A leucine flanked by isoleucines and glutamates marks the mostly helical site where a nanobody (VHH) meets the target, a DUF2019 domain-containing protein from Heyndrickxia. All structures and outcomes here are computed, not measured, and real binding may differ.

Target: MDIQKYINEYIDSCILHGCATEEGNDKLINKSYKKIITNYNNLKRLDDIGLKALVKLLDHSNLSVQLWSASHLLSFNENLSKNKLEKLLLETGIVSLNAEITLEEWGNNQLRF

Starting nanobody: QVQLQESGGGLVQAGGSLRLSCAASGNTRELRLMGWYRQAPGKEREFVAAIVISGRTAYADSVKGRFTISRDNAKNTVYLQMNSLKPEDTAVYYCASIMFGYWGQGTQVTVSS

The predicted pose of the binder on its target:
Amino acid sequence: MDIQKYINEYIDSCILHGCATEEGNDKLINKSYKKIITNYNNLKRLDDIGLKALVKLLDHSNLSVQLWSASHLLSFNENLSKNKLEKLLLETGIVSLNAEITLEEWGNNQLRF
Amino acid sequence: QVQLQESGGGLVQAGGSLRLSCAASGNTRELRLMGWYRQAPGKEREFVAAIVISGRTAYADSVKGRFTISRDNAKNTVYLQMNSLKPEDTAVYYCASIMFGYWGQGTQVTVSS
Repeated sequence: MDIQKYINEYIDSCILHGCATEEGNDKLINKSYKKIITNYNNLKRLDDIGLKALVKLLDHSNLSVQLWSASHLLSFNENLSKNKLEKLLLETGIVSLNAEITLEEWGNNQLRF
Repeated sequence: QVQLQESGGGLVQAGGSLRLSCAASGNTRELRLMGWYRQAPGKEREFVAAIVISGRTAYADSVKGRFTISRDNAKNTVYLQMNSLKPEDTAVYYCASIMFGYWGQGTQVTVSS
């Protein structure tokens, strides 16, 4: 089991989740969500190595990858994560609304994965 | 847990208007991001519009300028005002709790030429 497998599955699942949300495919939304969480937890167990991998994903070209990685990094690097989420607010579509909700839930201590 | 009931569908001539309603029940977190999807016969379900509890909105390109999503948080009701309807808008319209993947039963909108 290497870290690159976790990173690749995390990326693929974030992309799929974004597409599924745009299509309203509830089964695929739920399946991809579970895979995102599984791979996040595997990366989190690797402490600094896993967290550094997530930080690199803030600059990924796919907006769903940016959203999920920023959301997961809030508890580890709040300022960096908030900065990325605030930039996502400038995007159009569902990703910008999810960024707003993530920031609100974080500020109210209600954010859960 | 979340119950969603759409209403307001029907038959309308091209160029006409309809207003859809979605009565929702659920806790505040489950209802933070609400939206409308639609599915035409033989096609995949597609995103139409979304609204956050704060009032920020997002729309599919195909409906921008013609459709307006709104919500009444006191009544837990989401609306879709559809103006300048086209035959291509004919579909079953579904209300959704987007973050949690809950869907209503749908309401038929038929736009005649």

Numbering runs sequentially along each chain, not by an antibody scheme. The nanobody's loops CDR1, CDR2 and CDR3 gather around target Leu97 and Ile101, while its framework meets target Thr21 to Asp26. Every swap is in the binder, and each mutant is built from and compared with the incumbent, the best design so far.

## Mutant 1

What do Val52Lys and Ala58His, both in CDR2, do?

Result: Predicted affinity falls sharply, and no reliable pose emerges. Val52 rests against target Leu97 and Ile101, and Ala58 against target Gly93 and Leu97. Larger, polar replacements may fit this greasy patch poorly.

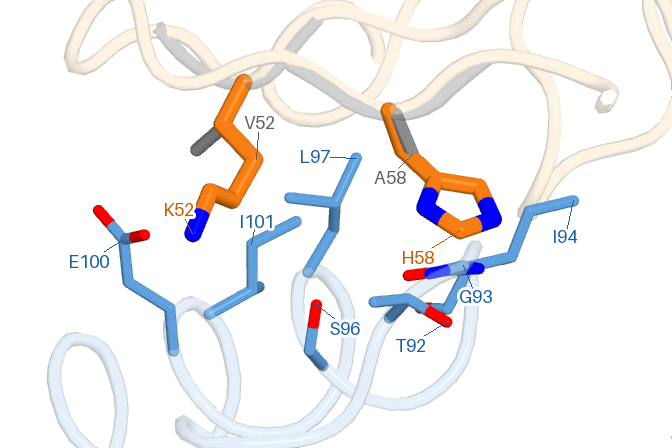
Val52Lys and Ala58His, overlaid on the earlier pose near target Gly93, Leu97 and Ile101, with old side chains gray, new ones orange and target residues blue. Here and below, any dashes link polar atoms that lie close in one sampled model; the text counts only contacts that most of the models share.

## Mutant 2

How does Leu33Met in CDR1 fare with Ala50Asn and Arg56Asn in CDR2?

Result: Predicted affinity is lower. Met33 adds target Ile94 and Asn98 to leucine's partners, Leu97 and Ile101, while position 50 stays peripheral. Asn56 trades arginine's salt bridge with target Glu100 for a hydrogen bond and leaves Ser96 and Leu97. No single swap can be blamed.

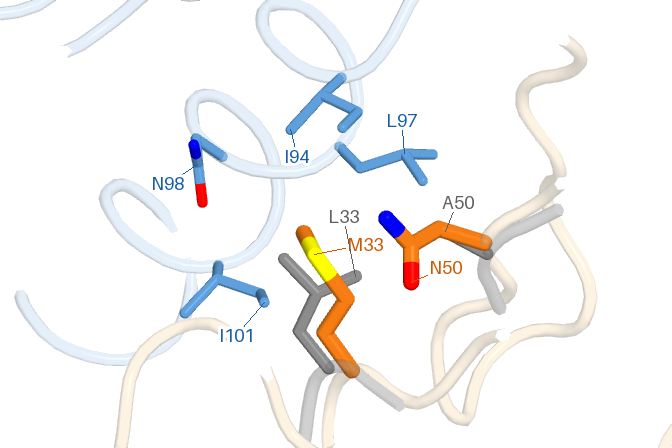
Leu33Met and Ala50Asn near target Ile94, Leu97, Asn98 and Ile101.

## Mutant 3

What follows from Leu33Phe, Arg56Ser and, in CDR3, Met99Thr?

Result: Predicted affinity is about level, and the incumbent stays. Phe33 covers target Ile94, Leu97 and Asn98, and Ser56 hydrogen-bonds to target Glu100. Thr99 leaves target Ile101 for His17, Tyr33 and Trp68. Gains and losses may cancel.

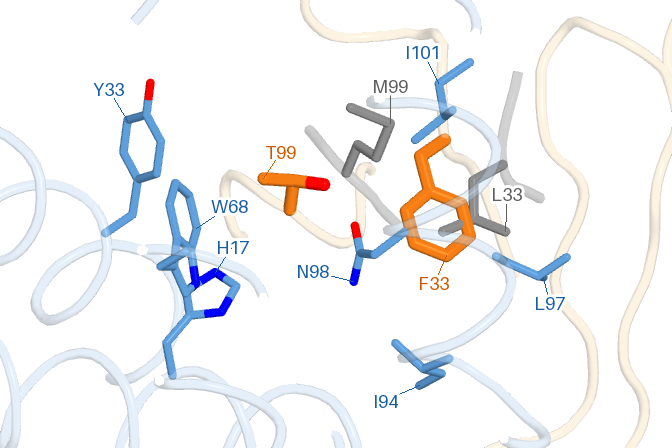
Leu33Phe and Met99Thr with target His17, Tyr33, Trp68 and Leu97.

## Mutant 4

What happens with Arg56Ala and Thr57Ser in CDR2?

Result: Predicted affinity falls. Alanine cannot replace arginine's bonds to target Ser96 and Glu100, a plausible cost, while position 57 only grazes target Leu97 either way. The pose shifts, and framework Phe47 loses its backbone hydrogen bond to target Glu22.

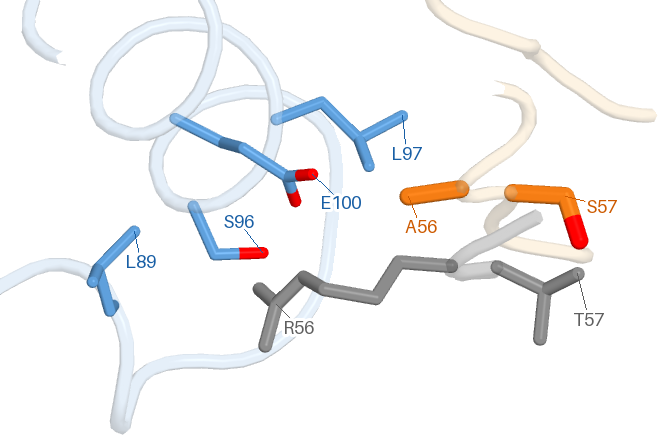
Arg56Ala and Thr57Ser beside target Ser96, Leu97 and Glu100.

## Mutant 5

Where do Arg32Leu in CDR1 and Ala58Lys in CDR2 lead?

Result: Predicted affinity hardly moves, and neither swap is kept. Leu32 replaces a salt bridge to target Glu105 and a hydrogen bond to Gln110 with packing against Ile101 and Glu105. Lys58 retains alanine's contacts, so a longer, flexible side chain seems tolerable there.

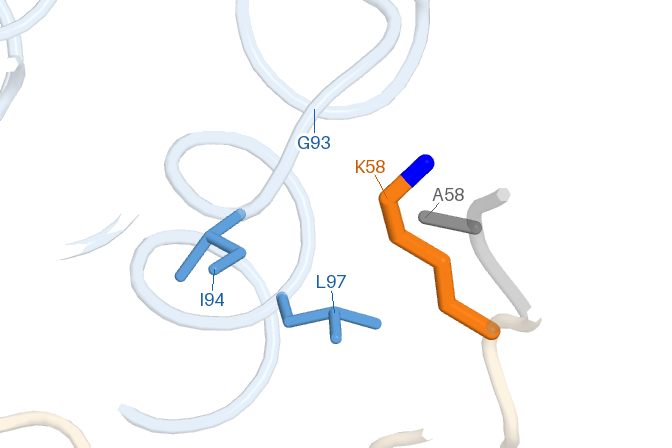
Ala58Lys by target Gly93, Ile94 and Leu97.

## Mutant 6

What about Arg29Lys in CDR1 with Ala50Trp and Val52Tyr in CDR2?

Result: Predicted affinity is far lower, with no trustworthy pose. Lysine preserves the charge that pairs Arg29 with target Glu105. The likelier trouble is crowding, as aromatic rings replace small side chains beside target Leu97.

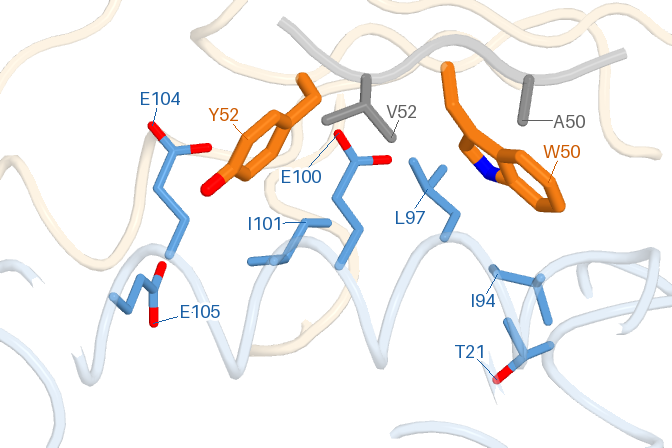
Val52Tyr and Ala50Trp near target Ile94, Leu97 and Ile101.

## Mutant 7

How do Leu33Tyr in CDR1 and Ile51Val and Thr57Ile in CDR2 affect the design?

Result: Predicted affinity falls steeply, and the binder cannot be placed with confidence. Ile51 and Thr57 only skim target Leu97. Since Phe33 was tolerated, tyrosine's hydroxyl may be unwelcome on the nonpolar patch, though the swaps are not separated.

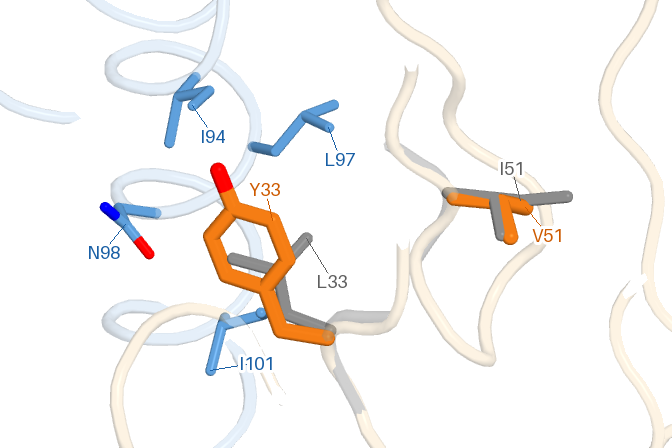
Leu33Tyr and Ile51Val, overlaid on the earlier pose near target Leu97 and Ile101.

## Mutant 8

What comes of Arg29Leu in CDR1 with Ser54Arg and Arg56Gln in CDR2?

Result: Predicted affinity is lower. Arg54 gains a salt bridge to target Glu104, but positions 54 and 56 both lose their polar bonds to target Glu100, and Leu29 cannot pair with target Glu105. The pose shifts, and the new bridge apparently fails to compensate.

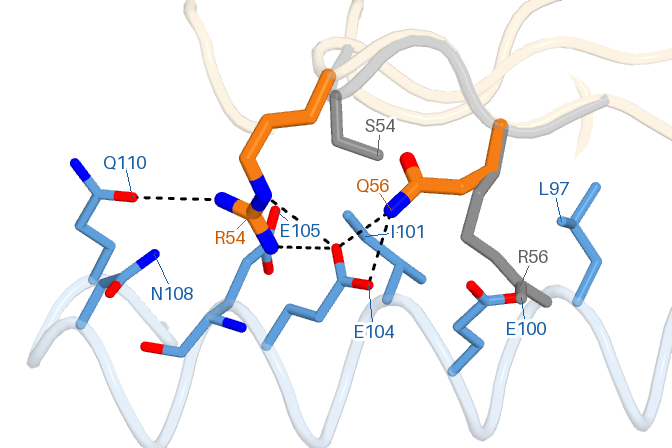
Arg56Gln and Ser54Arg near target Glu100 and Glu104, with the old binder overlaid on the new pose.

## Mutant 9

What do Ile53Tyr and Ser54Asn in CDR2 change?

Result: Predicted affinity falls. Position 53, previously without a steady contact, hydrogen-bonds to target Glu104, as does Asn54, which also holds Glu100. However, binder Leu33 and Met99 leave target Ile101, and Arg29 loses its salt bridge. Exposed hydrogen bonds, which compete with water, may not repay those losses.

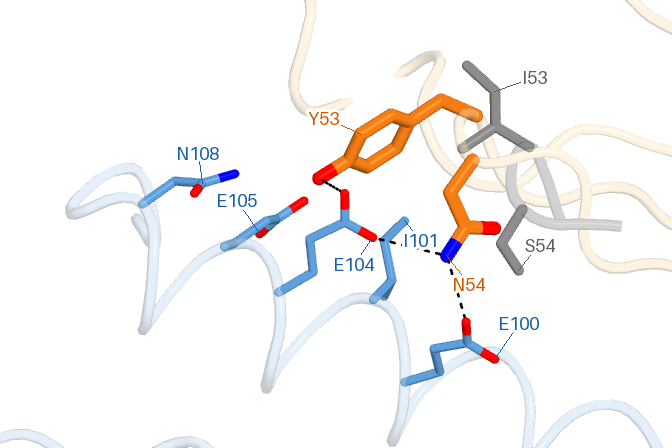
Ser54Asn and Ile53Tyr by target Glu100 and Glu104.

## Mutant 10

How do Val52Leu and Arg56Ile in CDR2 fare with Met99Phe in CDR3?

Result: Predicted affinity is much lower, and no dependable pose is found. Isoleucine cannot hydrogen-bond to target Glu100, and Leu52 and Phe99 put different shapes beside target Ile101. Hydrophobic character alone seems insufficient.

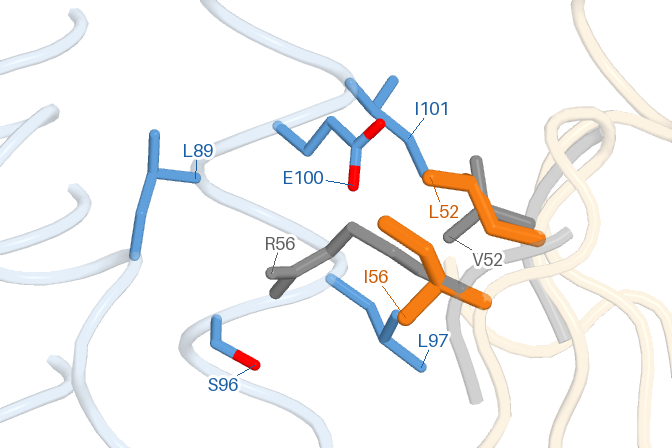
Arg56Ile and Val52Leu near target Leu97, Glu100 and Ile101.

## Mutant 11

What follows from Ile53Val in CDR2 and Met99Arg in CDR3?

Result: Predicted affinity rises sharply, and this mutant becomes the incumbent. Arg99 keeps methionine's contact with target Ile101 and adds a salt bridge to target Glu105. Its hydrocarbon stem and charged tip suit a greasy residue beside an acidic one. Position 53 has no steady contact before or after, so arginine is the likelier cause.

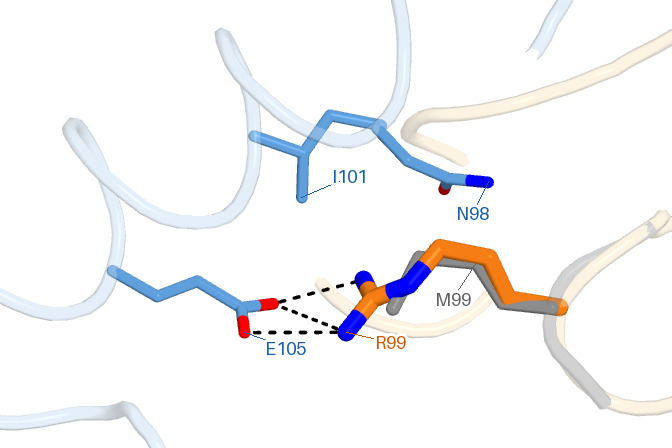
Met99Arg with target Asn98, Ile101 and Glu105.

## Mutant 12

What happens with Leu33Asn in CDR1 and Ala58Ile in CDR2?

Result: Predicted affinity falls a long way. Asn33 hydrogen-bonds to target Asn98 but uncovers Leu97 and Ile101, while branched Ile58 moves from target Gly93 to Ile94, keeping Leu97. Losing nonpolar cover at position 33 is a plausible cost.

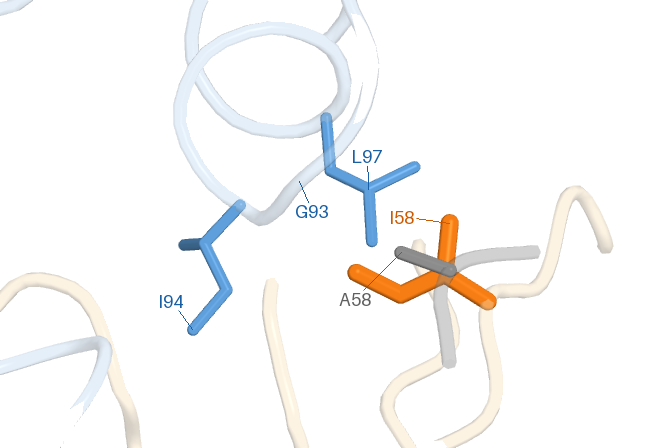
Ala58Ile beside target Gly93, Ile94 and Leu97.

## Mutant 13

Where do Arg29Pro in CDR1 and Arg99Met in CDR3 lead?

Result: Predicted affinity is far lower. Both positions lose their salt bridges to target Glu105. Pro29 finds no steady partner, and Met99 turns from target Ile101 toward His17, Trp68 and Asn98. This supports a role for Arg99, although proline may also distort CDR1.

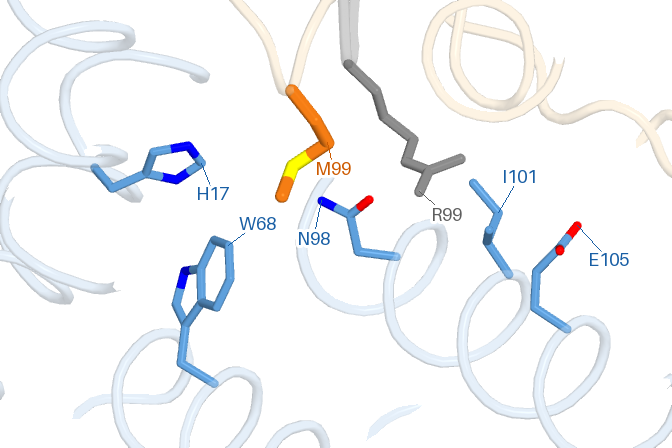
Arg99Met among target His17, Trp68, Ile101 and Glu105.

## Mutant 14

What comes of Arg29Asp in CDR1, Arg56Asn in CDR2 and Gly101Asn in CDR3?

Result: Predicted affinity is much higher, making this the new incumbent. Where glycine only brushed target Asp26, binder Asn101 hydrogen-bonds to that residue's backbone and to target Asn30, and lies against Ile29. An amide suits these polar partners because it both donates and accepts hydrogen bonds.

Asp29 gives up the bridge to target Glu105, binder Arg32 loses its own, and Asn56 keeps only a hydrogen bond to target Glu100. Asn101 therefore looks like the source of the gain, though it is not tested alone.

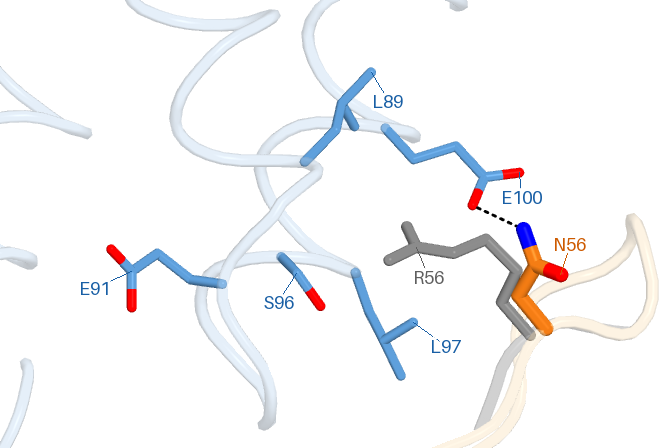
Arg56Asn near target Ser96, Leu97 and Glu100.

## Mutant 15

How does Arg32Val in CDR1 fare with Ala50Leu in CDR2?

Result: Predicted affinity falls heavily, leaving no credible pose. Valine cannot make Arg32's hydrogen bond to target Gln110 and may not reach Ile101. Yet Leu32 was tolerated earlier, and every mutant enlarging Ala50 has lost ground, which hints at crowding near target Leu97.

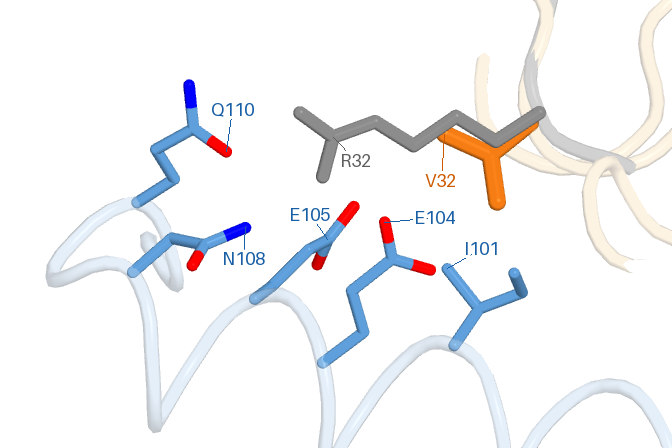
Arg32Val, overlaid on the earlier pose near target Ile101, Glu105 and Gln110.

## Mutant 16

What do Asn56Ser in CDR2 and Arg99Glu in CDR3 do?

Result: Predicted affinity is lower. Ser56 preserves the hydrogen bond to target Glu100. Glu99 forfeits arginine's contacts with target Asn98, Ile101, Thr102 and Glu105, and sets a negative charge near Glu105. Binder Arg32 regains its bridge there, apparently without offsetting the reversal.

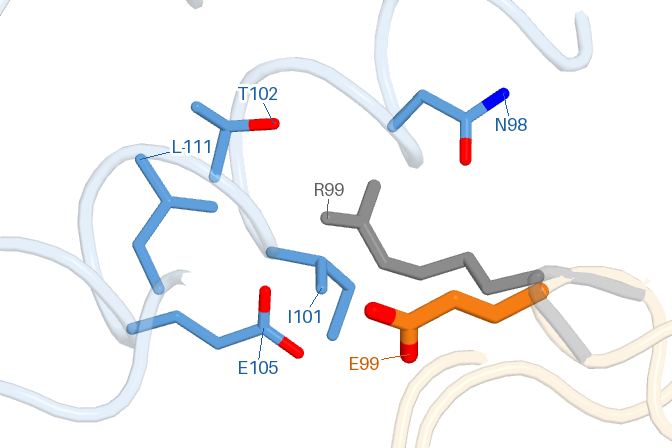
Arg99Glu by target Asn98, Ile101, Thr102 and Glu105.

## The final design

Mutant 14 is the best overall, carrying Arg29Asp, Ile53Val, Arg56Asn, Met99Arg and Gly101Asn. Its interface is confidently modelled, and its predicted affinity is far higher than the starting nanobody's.

Final nanobody: QVQLQESGGGLVQAGGSLRLSCAASGNTDELRLMGWYRQAPGKEREFVAAIVVSGNTAYADSVKGRFTISRDNAKNTVYLQMNSLKPEDTAVYYCASIRFNYWGQGTQVTVSS

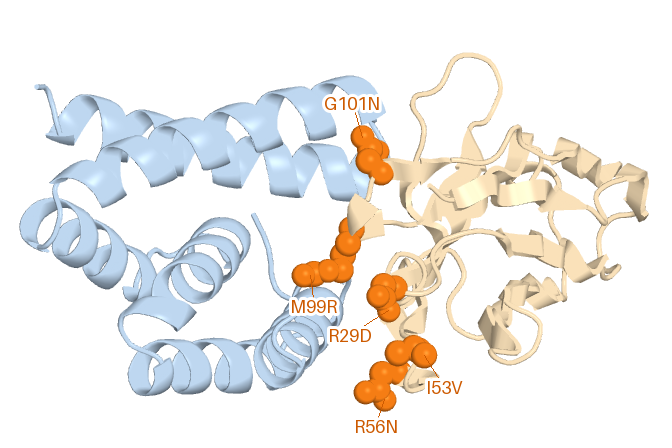
The whole final complex, with the target pale blue, the binder pale orange and side chains that differ from the start as orange spheres.

## What this target wants

The predictions favor nonpolar cover over target Leu97 and its neighbors, supplied by binder Leu33, Val52 and Ala58. Around that patch they favor arginine at binder position 99, spanning target Ile101 and Glu105, and asparagine at 101, facing target Asp26 and Asn30. Binder positions 54 and 56 suit hydrogen-bond donors for target Glu100, and arginine is dispensable at 29 and 56. Framework Tyr37, Arg45, Phe47 and Trp103, never swapped, hold the target's Thr21 to Asp26 stretch.

The predictions argue against larger side chains at binder positions 50 and 52, polar ones at 33, an acid at 99, and trading contact with target Ile101 for bonds to Glu104. Because the swaps always come in groups, each preference remains an inference.